How does a binder grip a surface that offers mostly small side chains? This site, on a bacterial Ig-like domain-containing protein from Magnetococcus, spreads alanines and threonines across strands and loops, among a few leucines, tyrosines and acidic residues. A partner has to cover the nonpolar parts while satisfying any polar groups it hides from water.

The target sequence is: MSNCIDGTLGVNFTKRASRPDFQLGHTVRGNENTLWIYVLAAEAVATGSCTVNTTTYALTDAAGNHTAEAAFAAGEYGWVKQSAGLTV

The starting binder is a nanobody of 122 residues: QVQLVESGGGSVQPGESLRLSCQASGRHDFLFLMAWYRQAPGKQRELVARIYYSGKAEYGDSAWGRFTISRDNTRNTVYLQMTSLNVEDTAVYYCNGRAFEGPYDPREVDYWGRGTQVTVSS

Predicted structure:
Amino acid sequence: MSNCIDGTLGVNFTKRASRPDFQLGHTVRGNENTLWIYVLAAEAVATGSCTVNTTTYALTDAAGNHTAEAAFAAGEYGWVKQSAGLTV
Amino acid sequence: QVQLVESGGGSVQPGESLRLSCQASGRHDFLFLMAWYRQAPGKQRELVARIYYSGKAEYGDSAWGRFTISRDNTRNTVYLQMTSLNVEDTAVYYCNGRAFEGPYDPREVDYWGRGTQVTVSS
Repeated sequence: MSNCIDGTLGVNFTKRASRPDFQLGHTVRGNENTLWIYVLAAEAVATGSCTVNTTTYALTDAAGNHTAEAAFAAGEYGWVKQSAGLTV
Repeated sequence: QVQLVESGGGSVQPGESLRLSCQASGRHDFLFLMAWYRQAPGKQRELVARIYYSGKAEYGDSAWGRFTISRDNTRNTVYLQMTSLNVEDTAVYYCNGRAFEGPYDPREVDYWGRGTQVTVSS
């Protein structure tokens, strides 16, 4: 795997692309034990809360368990952060 | 596979209202986009309205303030509330759902219902 552990060293978690750089559903860990998943926007998605379908890895603008740290246009690929599950 | 089953069609008089429903079932049932299309005799099928999983809706010219699309994601159901119906609204109304082909496959697939007849006549 050519991926970096954080966005400074090889994975830019705010990058959006019209063609996939990674396989959908691919996960990496970033700084401070964050978890990021590669997704495809099914619609325009604003920064903030979003929903990832766990079967297709489609991203929607519905509030959910992930965070978009940069906006997506419909049809763009990129990373979203899993919302903190730090209750334990 | 996804199956779409429309209901709520029928005959009404001009000015009356009708509510169409379409329930999706099956696995691979994440329909990021659902829509209503219609086809009148001798005409091409046209978009009436579409709605994203987030609830964002877009309307075709024929809906012009009279129709409202909504969806209930917990029931995998899309609705079309039609008001102030007129004779030009007579058509077969088709439910459409769009999903990705499958896991790890970004290609899109459309699913279509069999349609429900709406007839507006005095």

Numbering runs sequentially along each chain and follows no antibody scheme. Every structure and change in binding here is predicted, and none is measured. Each candidate is made from the best design so far, the incumbent, and compared with it.

## F100T

What's the likely effect of F100T? Likely a large loss in binding. In the starting design, F100 of the binder's CDR3 lies against target L40, A42, T56 and A58. Threonine is much shorter and partly polar, so it probably cannot cover that patch. The candidate cannot be placed reliably on the target, and F100 stays.

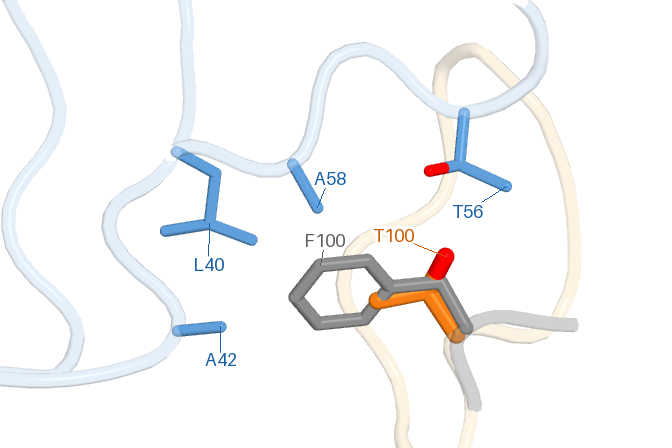
F100T is laid onto the earlier pose, with the old side chain gray, the new one orange and target L40, A42, T56 and A58 blue. The close-ups each come from a single predicted structure, whose polar contacts are dashed; the text goes by what most predictions agree on, which may be fewer bonds.

## S54N/K56W

How does S54N/K56W look for binding? Poor; predicted binding deteriorates sharply. In CDR2, S54 hydrogen-bonds to target E43 and rests against D61 and A62. Binder K56 forms salt bridges with both acids and a hydrogen bond to the target's A44 backbone. The candidate has no dependable pose. Losing the positive charge or crowding the serine's space could each be responsible, and the pair is dropped.

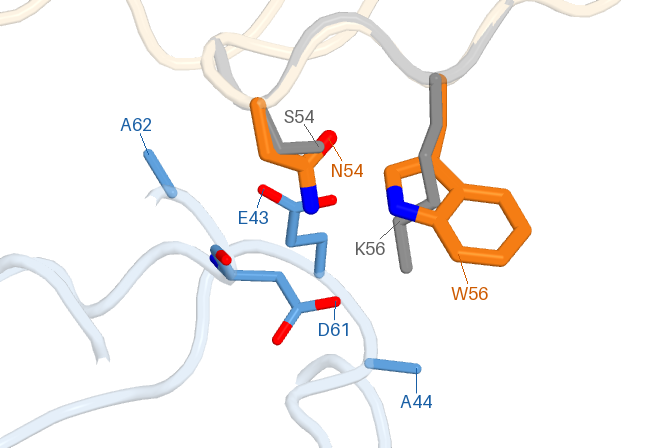
S54N/K56W is overlaid on the earlier pose beside target E43, A44, D61 and A62.

## Y104N

How does binding shift, if at all, with Y104N? It is not predicted to shift appreciably. This CDR3 tyrosine leans on target L24 and Y57, whereas asparagine only grazes Q23 and L24. The ring's contacts therefore seem dispensable, but with nothing gained, the starting design remains the incumbent.

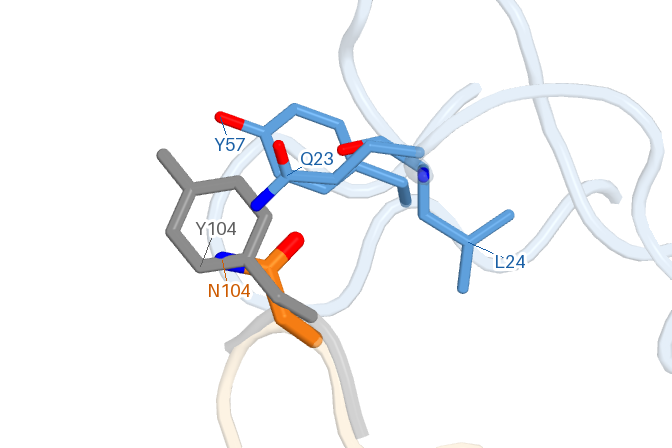
Y104N is shown with target Q23, L24 and Y57.

## P103V

Is the P103V candidate a poorer binder than the incumbent? No, it is predicted to be a better one. Proline only brushes target T55, while valine settles against target Y57. Other CDR3 contacts change too: binder P106 now meets target L24 and L40, and binder Y104 leaves L24 and Y57. Removing proline's backbone constraint may let the loop fit this nonpolar surface better. P103V is carried forward.

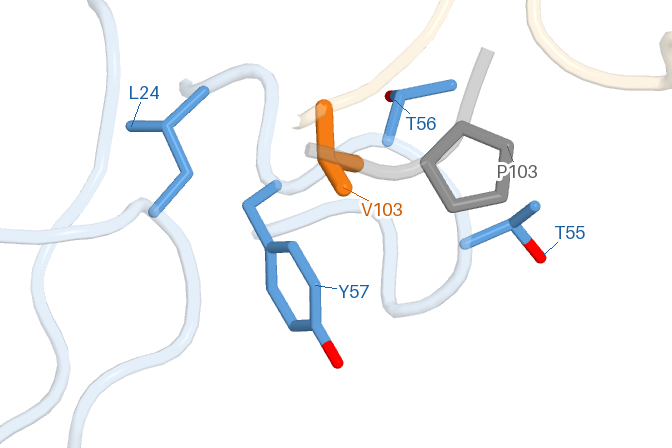
P103V is shown with target L24, T55, T56 and Y57.

## Y52W

What's the likely effect of Y52W? Likely a loss in binding. Y52 in CDR2 lies against target E43, and tryptophan does the same, so the contacts do not explain the difference. The bulkier ring may simply fit less well. Tyrosine stays.

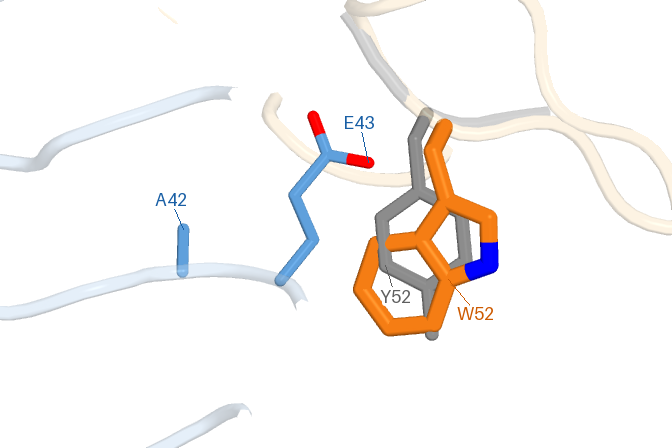
Y52W appears beside target A42 and E43.

## F100A

How does F100A look for binding? Poor; modelled binding falls steeply. The incumbent's F100 covers target L40, A42 and A58, and with alanine no convincing complex emerges. Since alanine adds no polar group, the problem it shares with threonine is probably the missing ring. The candidate is set aside.

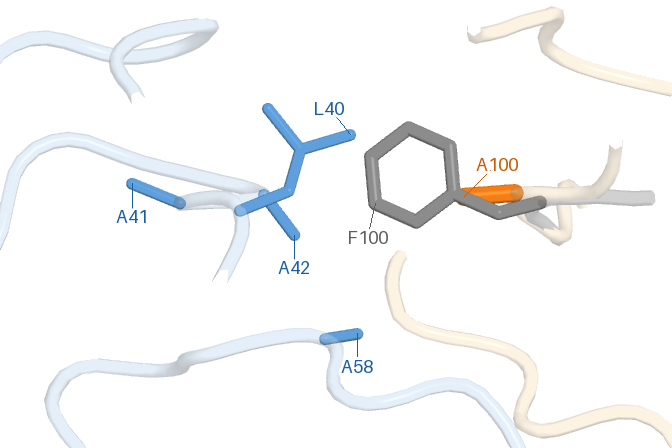
F100A is laid onto the earlier pose near target L40, A41, A42 and A58.

## F32Y/F100Q

Which way does binding move, if at all, with F32Y/F100Q? It moves far downward in the prediction. F32 of CDR1 touches target A42, which binder F100 also covers along with L40 and A58. Both substitutions bring polar groups to this nonpolar patch, and the candidate's placement is uncertain. Losing F100 could be enough to explain the result, so F32Y cannot be judged separately. Neither is kept.

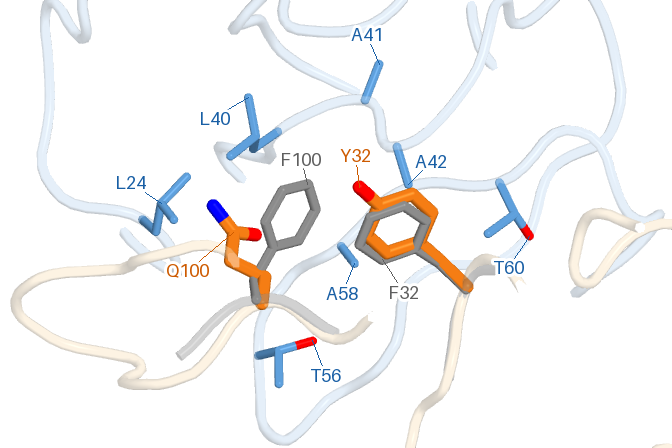
F32Y/F100Q is overlaid on the earlier pose with target L24, L40, A41, A42, T56, A58 and T60.

## Y52N

Is the Y52N candidate a poorer binder than the incumbent? Yes, it is expected to be far poorer. Asparagine can form hydrogen bonds, but it lacks the broad ring that binder Y52 sets against target E43, and no trustworthy pose is found. Together with the tryptophan result, this suggests that size and shape matter here. The incumbent stands.

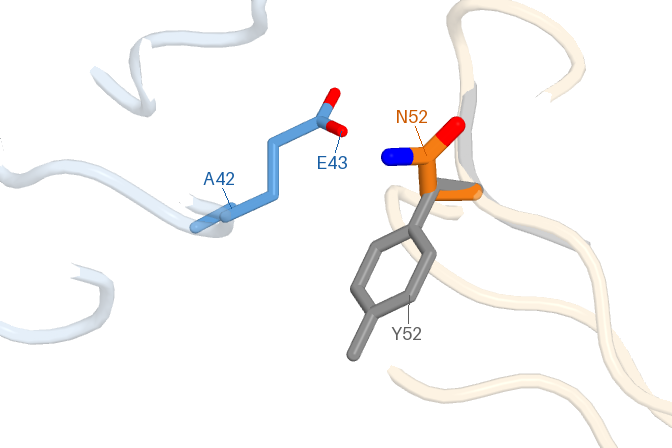
Y52N is laid onto the earlier pose beside target A42 and E43.

## Y53R

What's the likely effect of Y53R? Likely a large loss in binding. Y53 of CDR2 rests on target T60 and A62, while the arginine candidate has no reliable placement. A positive charge might seem attractive near target D61, but the tyrosine's own partners are small and uncharged, and probably suit a flat ring better. Y53 is retained.

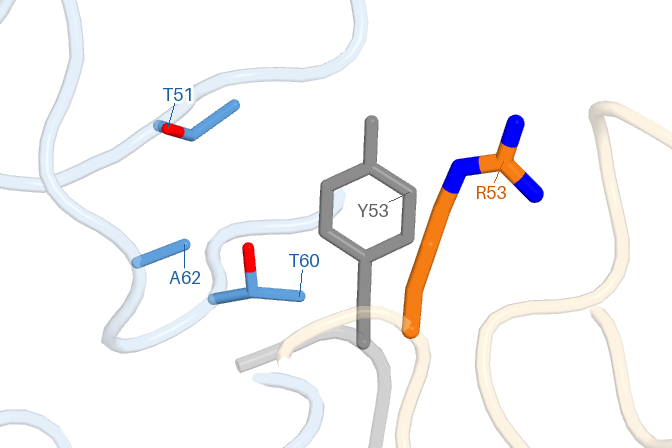
Y53R is shown with target T51, T60 and A62.

## F100L/V103F

How does F100L/V103F look for binding? Poor; computed binding deteriorates greatly. The incumbent sets F100 against target L40, A42 and A58, and V103 against target Y57. The candidate keeps both positions hydrophobic yet yields no credible pose. Leucine may cover too little, or phenylalanine may crowd the loop, and the two effects cannot be separated. Both substitutions are dropped.

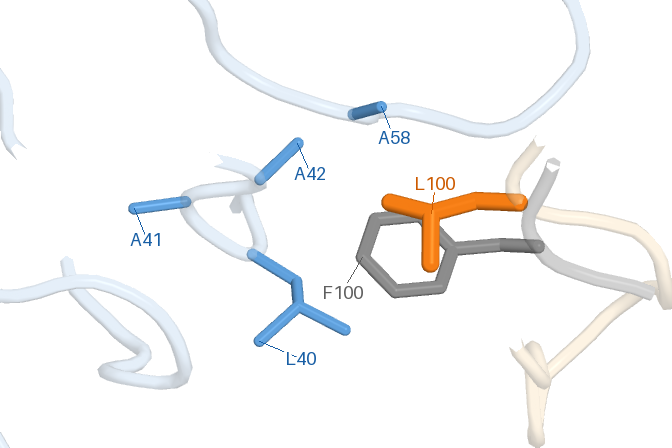
The F100L substitution appears with target L40, A41, A42 and A58.

## A99E

How does binding shift, if at all, with A99E? It is predicted to shift strongly upward. A99 in CDR3 makes no lasting contact, but glutamate reaches target N53 and T56, hydrogen-bonding to both and lying against T56. Their amide and hydroxyl groups are natural donors for a carboxylate.

CDR1 adjusts as well. Binder D29 gains hydrogen bonds to target T54, including its backbone, and binder F30 trades target A58 for T51. The gain plausibly comes from this whole network. A99E joins P103V in the incumbent.

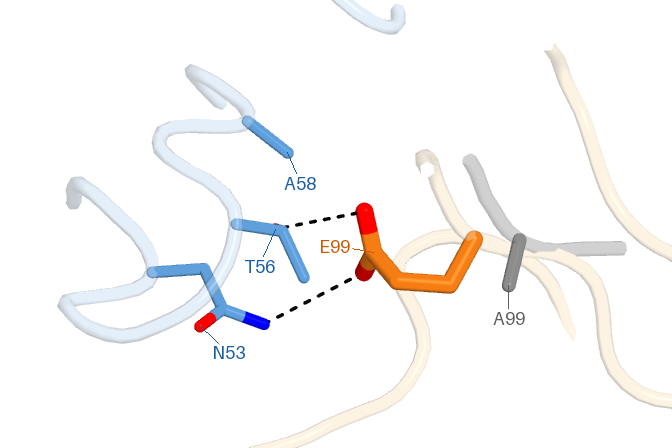
A99E is shown with target N53, T56 and A58.

## E108V

Is the E108V candidate a poorer binder than the incumbent? No, it is modelled as about equivalent. Neither side chain at this CDR3 position holds a steady contact with the target, which may be why removing the charge matters little. Binder F100 picks up target A41 without evident benefit, and E108V is not adopted.

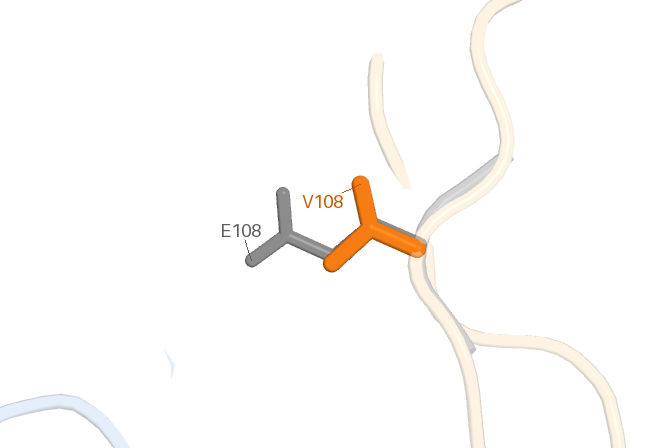
E108V is shown with no target residue close enough to draw.

## H28D/R98K

What's the likely effect of H28D/R98K? Likely no real change. H28 in CDR1 lies against target T56, and aspartate gives up that contact, apparently at little cost. At binder position 98 in CDR3, neither arginine nor lysine steadily engages the target. The incumbent is unchanged.

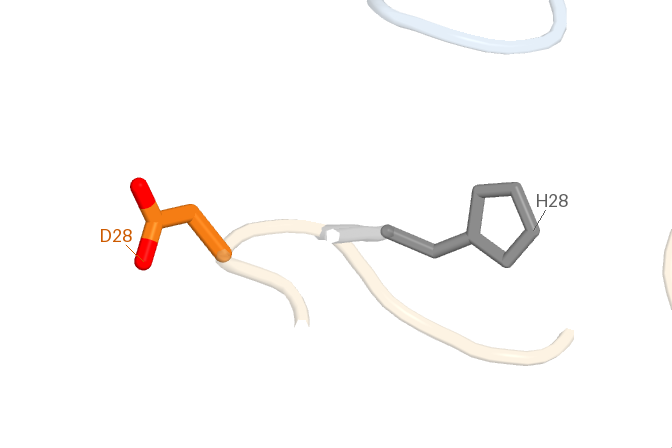
H28D is shown with the old binder laid onto the new pose and no target residue near enough to draw.

## R27F

How does R27F look for binding? Poor; predicted binding deteriorates. R27 in CDR1 only skims target T55, and phenylalanine finds no stable partner, yet the binder adopts a different pose. So faint a contact hardly explains the loss, which may instead reflect a change in the loop's shape. The candidate is set aside.

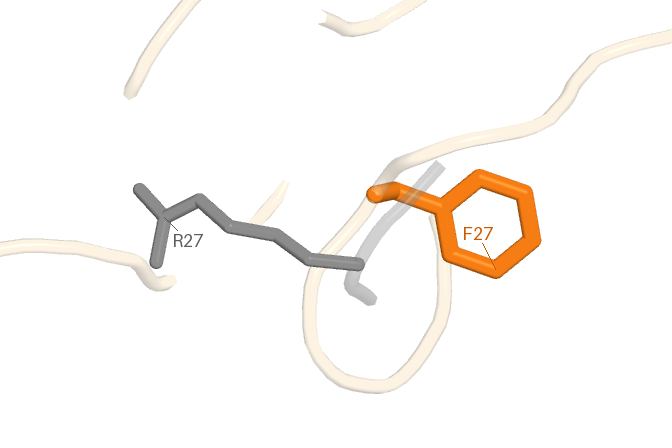
R27F is shown with the old binder laid onto the new pose and no target residue within drawing range.

## R27F/H28D

Which way does binding move, if at all, with R27F/H28D? It moves upward in the prediction. Binder F27 again lacks a steady contact, while D28 rests on target T55 where histidine met T56. Binder Y53 loses a contact with target T51.

These small changes do not clearly account for the gain. R27F was harmful alone and H28D was neutral alongside R98K, so the neighbours seem to depend on each other, perhaps through the conformation of CDR1. Both are carried forward.

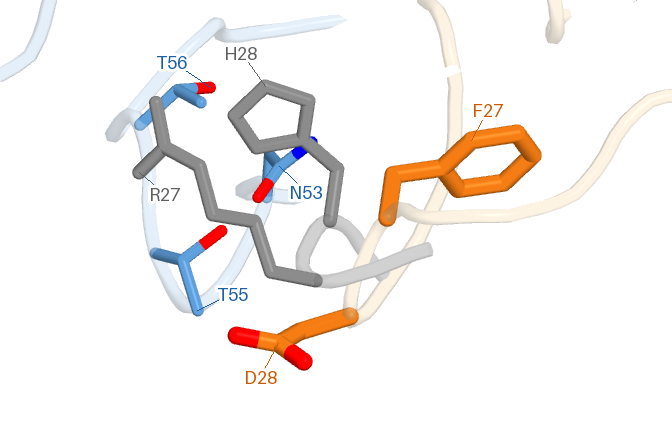
R27F/H28D appears with target N53, T55 and T56.

## D29L

Is the D29L candidate a poorer binder than the incumbent? Yes, it is predicted to be much poorer. D29 in CDR1 sits against target N53 and hydrogen-bonds to T54 and its backbone. Leucine's side chain cannot form such bonds, and it meets target L24 in a shifted pose. Binder D28 loses target T55, and binder F30 exchanges target T51 and V52 for A58. The aspartate probably holds the loop in register, and it stays.

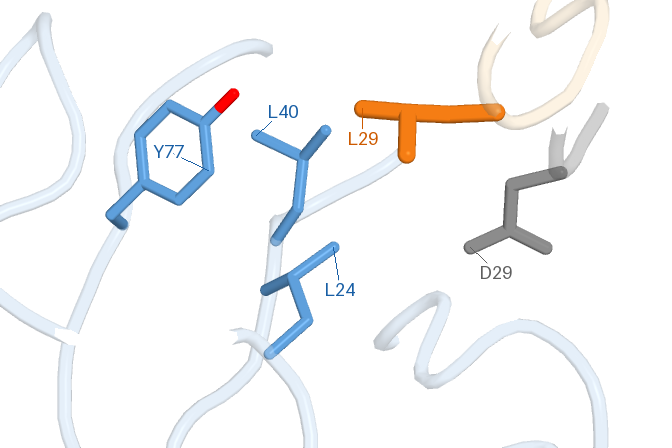
D29L is shown with the old binder laid onto the new pose, near target L24, L40 and Y77.

## Y52L

What's the likely effect of Y52L? Likely a large loss in binding. Leucine scarcely reaches target E43, where the CDR2 tyrosine rested, and the pose moves. Binder D29 loses its hydrogen bonds to target T54, binder D28 leaves target T55, and binder F30 picks up target A42 and A58. Y52 may thus help to position the whole interface, and it is kept.

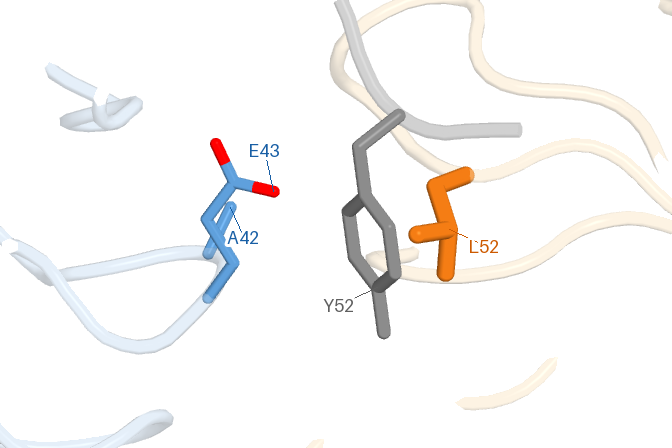
Y52L appears beside target A42 and E43.

## What this target wants

The best design overall carries R27F/H28D/A99E/P103V. It is predicted to bind far better than the starting design, with a confidently modelled interface.

Its sequence is: QVQLVESGGGSVQPGESLRLSCQASGFDDFLFLMAWYRQAPGKQRELVARIYYSGKAEYGDSAWGRFTISRDNTRNTVYLQMTSLNVEDTAVYYCNGREFEGVYDPREVDYWGRGTQVTVSS

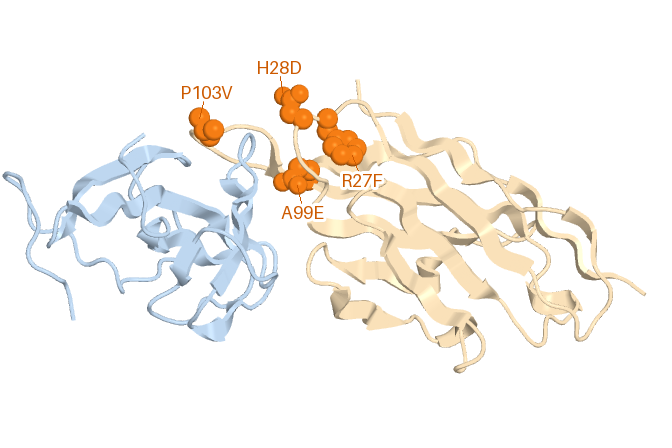
The whole final complex shows the target in pale blue and the binder in pale orange, with side chains that differ from the start as orange spheres.

The predictions favor aromatic rings over the target's small side chains: binder F100 on target L40, A42 and A58, and binder Y53 on target T60 and A62. Against target E43, they prefer tyrosine at binder position 52 to tryptophan, asparagine or leucine. Binder F30 and F32 add further cover, though neither is tested alone. Valine is preferred to proline at binder position 103, where it finally lies against target L24 and Y57 and shares a backbone hydrogen bond with L24.

They also favor carboxylates facing the target's neutral hydrogen-bond donors, with binder D29 at target T54 and binder E99 at target N53 and T56. Binder F27 and D28 are best taken as a pair. Keeping binder S54 and K56 is prudent, although they are only tested together and only S54 is among the final contacts. Binder positions 104 and 108 appear more tolerant.

What the predictions discourage is shrinking the rings at binder positions 52 and 100, trading Y53 for arginine, or replacing the hydrogen-bonding D29 with a nonpolar side chain.